Antibody variants against a phage tail assembly chaperone

The target is the phage XkdN-like tail assembly chaperone protein (TAC) from Bacteroidota.

Target sequence: MNTQISQDQINLWKSKYKDIFKITVEDKVAYLKKPDRKILAAATAASTNNPMKFNEVILLNCWLGGDEEIKTEDSYFLGVSAKINELIEVKQAELEKL

Starting antibody Fv, with its heavy chain (HC) and light chain (LC) each numbered sequentially: VH: QVQLQESGPGLVKPSETLSLTCTVSGFSVSRYELHWVRQAPGKGLEWLGVIFSSGKTNYNTPFTSRLTISVDTSKNQFSLKLSSVTAADTAVYYCARLEPNDDDHWGQGTLVTVSS VL: EIVLTQSPDFQSVTPKEKVTITCRASQSVYLQLHWYQQKPDQSPKLLIKHADELESGIPSRFSGSGSGTDFTLTINSLEAEDAATYYCQQDASYPYTFGQGTKLEIK

Every structure and outcome here comes from prediction, and none from measurement.

1. What happens when HC arginine 31, in CDR-H1, is changed to aspartate? Result: Predicted binding is much stronger. The arginine hydrogen bonds to target Ser6. The aspartate does too, but it also bonds to the backbone of that serine and rests against target Gln9. A short carboxylate probably suits this spot, where a target loop leads into a helix. Elsewhere, HC Glu33 gains a hydrogen bond to target Trp63, while LC Leu31 loses some packing. The mutation is carried forward.

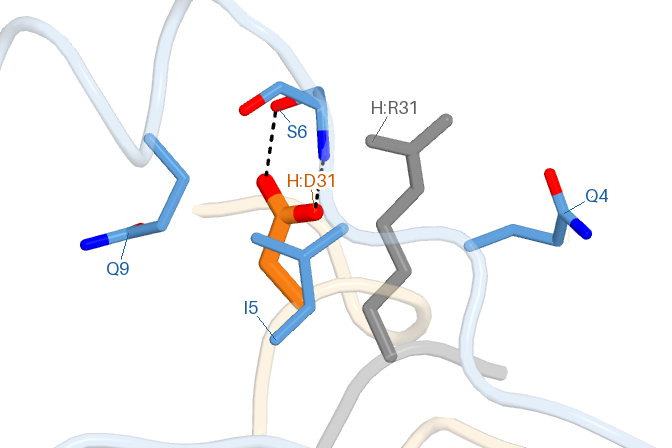
HC arginine 31 to aspartate, with the old side chain in gray, the new one in orange, and target Gln4, Ile5, Ser6 and Gln9 in blue. Here and below, any dashes link polar atoms that lie close in one sampled model; the description keeps to bonds found in a majority of the models.

2. How does LC leucine 31 to arginine, in CDR-L1, fare? Result: The variant ranks far worse than the best design so far. The leucine lies against Lys38 and Ala42 on a target helix. With arginine, the complex cannot be modelled reliably, so its contacts are unknown. A long, positive side chain may be a poor neighbor for the target lysine.

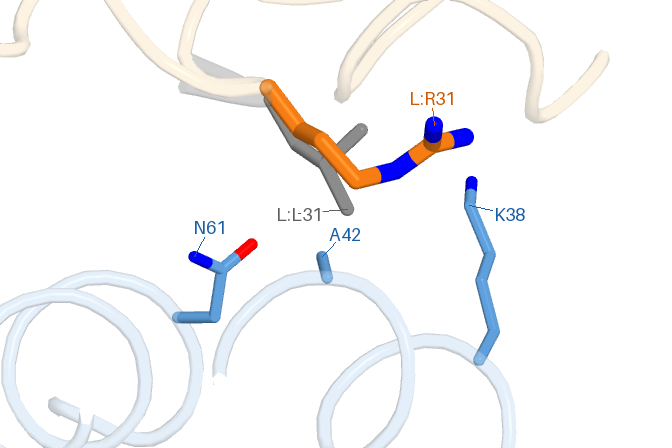
LC leucine 31 to arginine, laid onto the earlier design's pose beside target Lys38, Ala42 and Asn61.

3. What about HC asparagine 101 to leucine, in CDR-H3? Result: The mutation is computed to be unfavorable. The asparagine hydrogen bonds to the backbone of target Leu60 and Trp63. Leucine keeps a backbone bond to target Tyr17 but otherwise only packs, against target Lys33, Cys62 and Leu64. Next door, HC Asp102 loses its hydrogen bond to target Tyr17. A bulky, wholly nonpolar side chain may sit badly among these polar backbone groups.

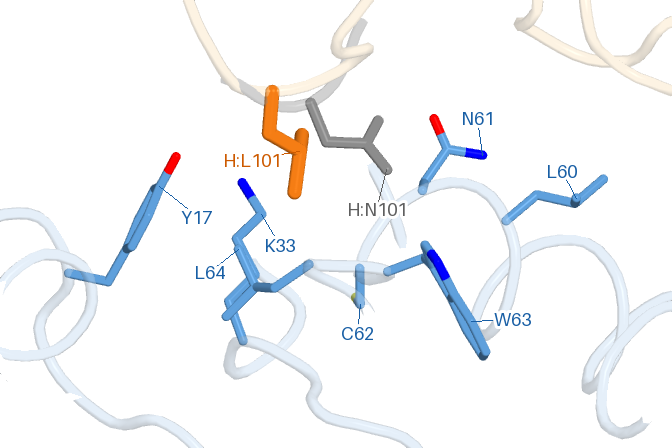
HC asparagine 101 to leucine, with target Tyr17, Lys33 and Leu60 through Leu64.

4. What does LC glutamine 32 to isoleucine do in CDR-L1? Result: Predicted binding is much weaker. The glutamine touches target Leu60 and hydrogen bonds to target Asn61, whereas the variant has no dependable placement on the target. Isoleucine cannot make that side-chain bond, and its branched shape may also fit less well.

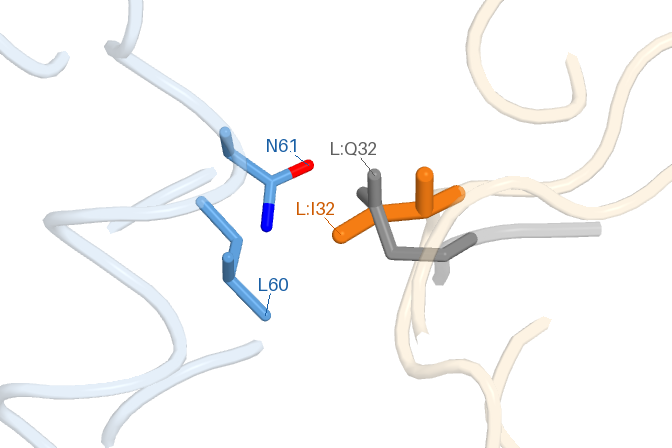
LC glutamine 32 to isoleucine, beside target Leu60 and Asn61.

5. In CDR-H2, how does HC serine 54 to lysine compare? Result: This variant ranks worse. The serine sits against target Asn2, while the lysine reaches target Asp67 and forms a salt bridge. Meanwhile HC Ser53 loses its hydrogen bond to target Thr3, and HC Lys56 its packing against target Met1. The new charge pair apparently does not make up for a looser hold on the target's N-terminus.

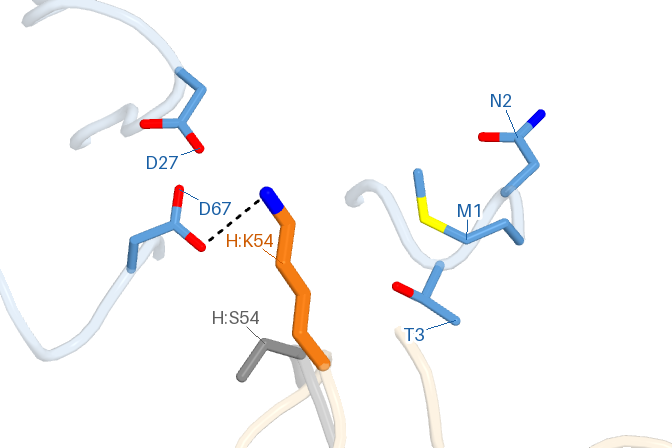
HC serine 54 to lysine, with target Met1, Asn2, Thr3, Asp27 and Asp67.

6. What follows from changing LC tyrosine 30 to arginine, in CDR-L1? Result: The mutation is computed to be strongly unfavorable. The tyrosine lies across target Ala46, Lys53, Glu56, Val57 and Leu60, hydrogen bonding to the lysine and the glutamate. No trustworthy arrangement emerges for the arginine variant. A neutral ring probably covers this partly nonpolar surface better than a charged side chain can.

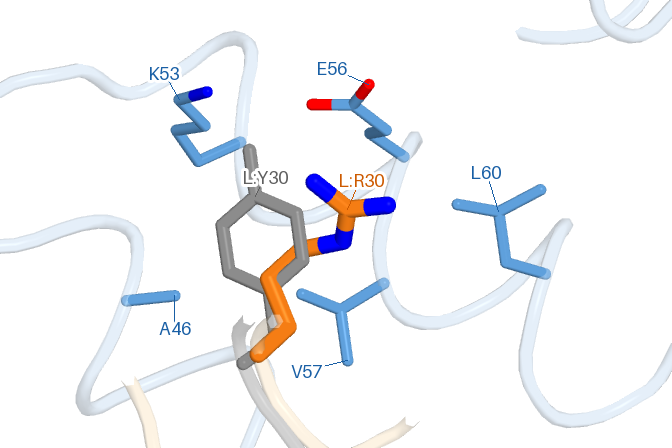
LC tyrosine 30 to arginine, with target Ala46, Lys53, Glu56, Val57 and Leu60.

7. Where does LC alanine 51 to isoleucine, in CDR-L2, rank? Result: It ranks better and becomes the best design so far. Neither side chain makes a lasting contact with the target. Elsewhere, LC Leu31 gains packing against target Ile39 and Asn61, while LC Tyr30 loses touch with target Glu56 and LC Gln32 with target Leu60. An indirect shift of CDR-L1 is possible, but the contacts do not clearly explain the gain.

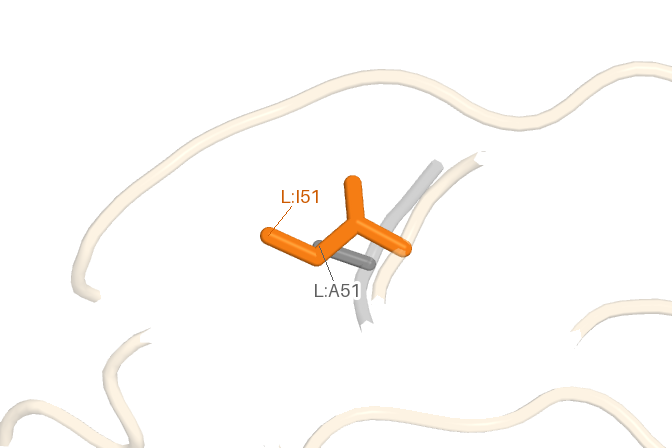
LC alanine 51 to isoleucine, with no target residue near enough to draw.

8. What is the effect of HC aspartate 102 to phenylalanine, in CDR-H3? Result: Predicted binding is about the same, and the aspartate stays. It forms a salt bridge with target Lys16 and a hydrogen bond to target Tyr17. The phenylalanine instead nestles against target Leu12, Trp13, Lys16 and Tyr17, with a backbone hydrogen bond to the lysine. LC Lys49 also comes near that same positive charge. The added packing seems roughly to balance the electrostatic cost.

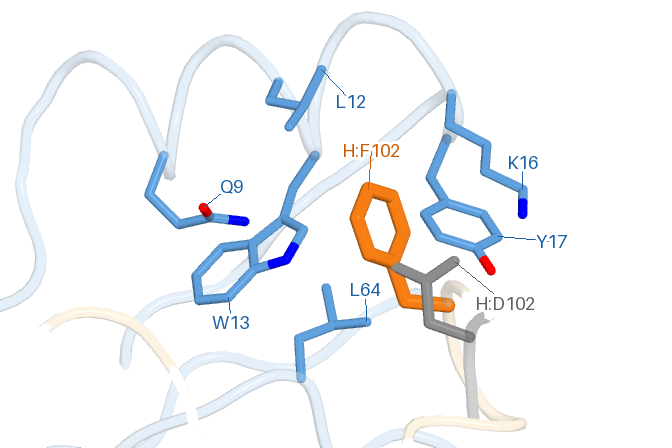
HC aspartate 102 to phenylalanine, with target residues including Leu12, Trp13, Lys16 and Tyr17.

9. How does LC tyrosine 30 to aspartate fare? Result: The variant ranks far worse. In the best design so far, the tyrosine covers target Ala46, Lys53 and Val57 and hydrogen bonds to the lysine. The aspartate makes a salt bridge with that lysine and still touches the valine, but no longer reaches the alanine. HC Ser54 also loses contact with target Asn2, and LC Tyr94 with target Lys71. As with arginine, charge appears to be a poor substitute for the ring's broad surface.

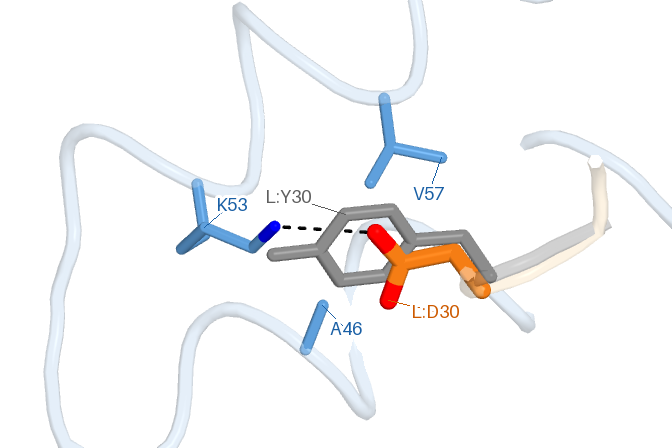
LC tyrosine 30 to aspartate, beside target Ala46, Lys53 and Val57.

10. What about LC aspartate 91 to glycine, in CDR-L3? Result: The mutation is computed to be favorable and is carried forward. The aspartate has no persistent target contact, and the glycine only grazes target Leu60. LC Gln32 regains its packing against that leucine, and HC Lys56 gains a hydrogen bond to the backbone of target Met1. Some polar contacts go, including the salt bridge from HC Glu33 to target Lys71. Removing a charge near a nonpolar target residue may help, though the contacts leave the cause open.

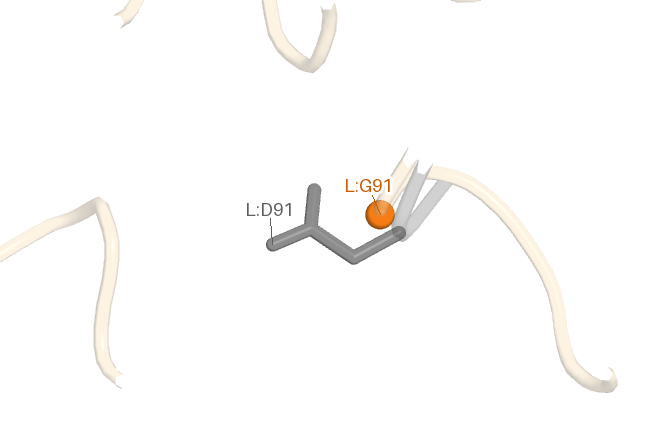
LC aspartate 91 to glycine, with no target residue within drawing range.

11. What does HC asparagine 101 to serine do? Result: The ranking is essentially unchanged, so asparagine remains. Serine gives up the bonds to the backbone of target Leu60 and Trp63, and makes backbone hydrogen bonds to target Lys16 and Tyr17. HC Asp102 loses its contacts with that tyrosine. This suggests that the asparagine's side-chain bonds are dispensable, and that their loss alone does not account for the leucine result.

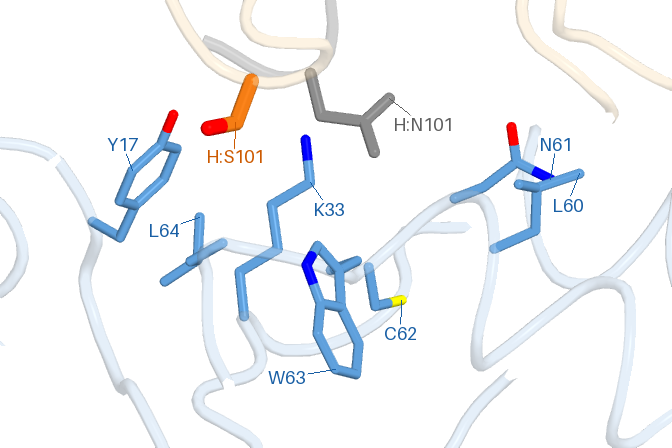
HC asparagine 101 to serine, with target Tyr17, Lys33 and Leu60 through Leu64.

12. How does HC asparagine 101 to glutamine compare? Result: The mutation is computed to be roughly neutral and is not kept. The longer amide still bonds to the target backbone, now at Asn61 and Trp63 instead of Leu60 and Trp63. It also hydrogen bonds to target Lys33 and leans on target Lys33 and Leu64. HC Asp102 again loses hold of target Tyr17, which may offset any benefit.

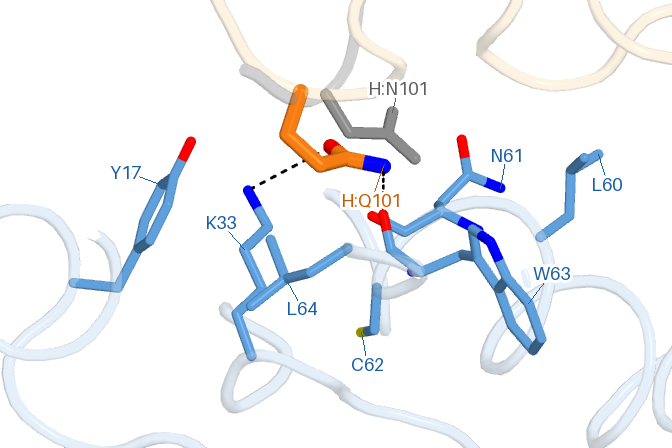
HC asparagine 101 to glutamine, with target Tyr17, Lys33 and Leu60 through Leu64.

13. What happens on changing HC serine 54 to histidine? Result: Predicted binding is weaker. Histidine keeps the serine's contact with target Asn2, and adds packing against target Asp67 and a hydrogen bond to target Glu69. However, the hydrogen bonds from HC Ser53 to target Thr3 and from HC Lys56 to the backbone of target Met1 disappear. Lysine disturbs the same neighbors, so a large side chain here probably displaces the target's N-terminus.

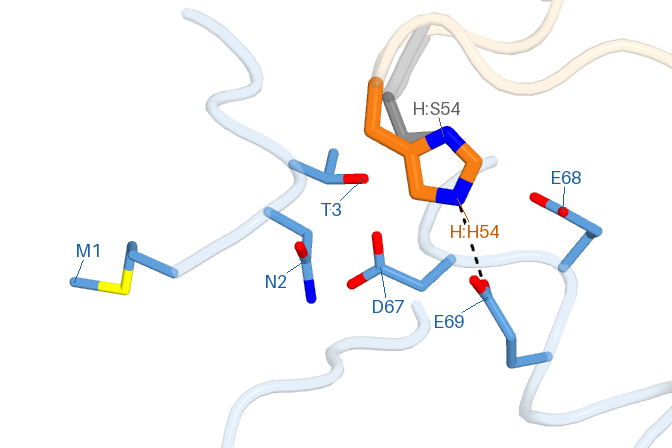
HC serine 54 to histidine, with target Met1 through Thr3 and Asp67 through Glu69.

14. Where does LC leucine 31 to phenylalanine rank? Result: It ranks far worse than the best design so far. The leucine fits among target Lys38, Ile39, Ala42 and Asn61, but the variant yields no credible model of the complex. Since a nonpolar ring and a charged arginine both do so poorly, size and shape are the likely constraints.

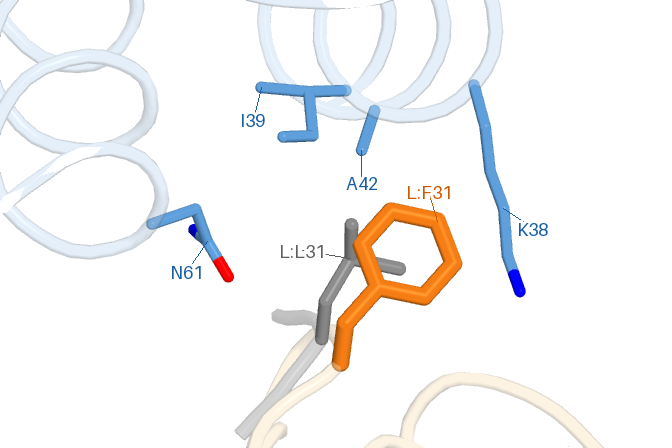
LC leucine 31 to phenylalanine, with target Lys38, Ile39, Ala42 and Asn61.

15. What is the effect of HC aspartate 31 to threonine? Result: This mutation is computed to be unfavorable. The aspartate's contacts with target Ser6 and Gln9 give way to a hydrogen bond to the backbone of target Gln4 and packing against target Ile5. HC Glu33 trades its bond to target Trp63 for a salt bridge with target Lys71. Of the three residues tried here, only aspartate engages both the backbone and the side chain of target Ser6, which may explain its advantage.

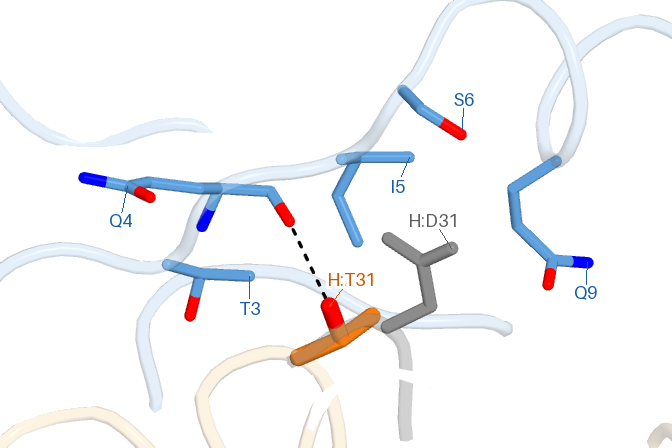
HC aspartate 31 to threonine, with target Thr3 through Ser6 and Gln9.

16. How does HC asparagine 101 to threonine fare? Result: Predicted binding hardly changes, and asparagine is retained. Threonine keeps only the backbone hydrogen bond to target Tyr17, dropping the contacts with target Lys33, Leu60, Asn61 and Trp63. The position seems to accept several neutral polar side chains, whether or not they make bonds of their own.

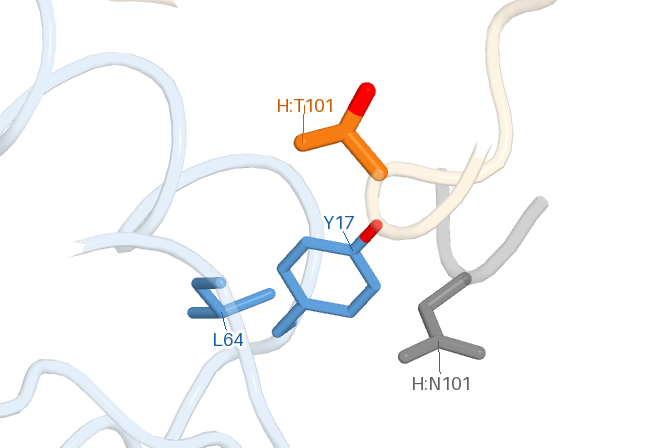
HC asparagine 101 to threonine, with the old binder laid onto the new pose beside target Tyr17 and Leu64.

The best design overall combines HC arginine 31 to aspartate, LC alanine 51 to isoleucine and LC aspartate 91 to glycine. It ranks far better than the start, and its interface is predicted with confidence.

Final sequence: VH: QVQLQESGPGLVKPSETLSLTCTVSGFSVSDYELHWVRQAPGKGLEWLGVIFSSGKTNYNTPFTSRLTISVDTSKNQFSLKLSSVTAADTAVYYCARLEPNDDDHWGQGTLVTVSS VL: EIVLTQSPDFQSVTPKEKVTITCRASQSVYLQLHWYQQKPDQSPKLLIKHIDELESGIPSRFSGSGSGTDFTLTINSLEAEDAATYYCQQGASYPYTFGQGTKLEIK

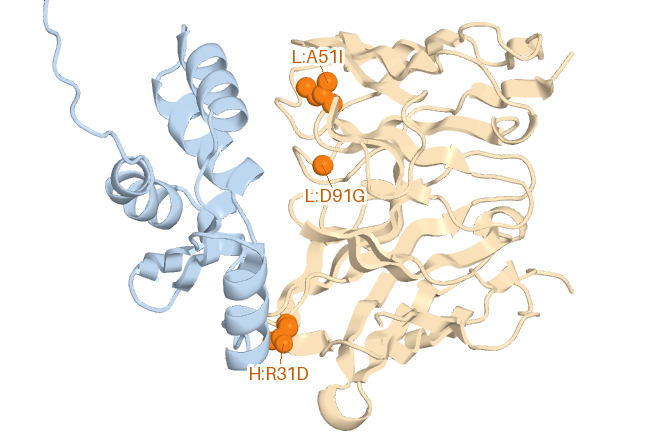
The whole final complex, with the target in pale blue, the binder in pale orange, and the side chains that differ from the start as orange spheres.

What, then, does this target want from a binder? The predictions depend heavily on CDR-L1, which meets the target's helices. They favor the ring of LC Tyr30 over target Ala46 and Val57, the moderate nonpolar bulk of LC Leu31 beside target Ile39 and Ala42, and the amide of LC Gln32 at target Asn61. Near the target's N-terminus, they favor a short carboxylate at HC 31 and a small serine at HC 54. Isoleucine at LC 51 and glycine at LC 91 are also preferred, probably for indirect reasons.

In the final model, acidic residues meet the target's lysines: HC Asp102 and Asp103 pair with target Lys16, and LC Asp52 and Glu53 with target Lys38. CDR-H3 has some latitude, since phenylalanine ranks about level with aspartate at HC 102, and serine, threonine and glutamine with asparagine at HC 101. The predictions argue against charge at LC 30, larger side chains at LC 31 or HC 54, and nonpolar replacements at LC 32 or HC 101, even where a replacement brings new contacts of its own.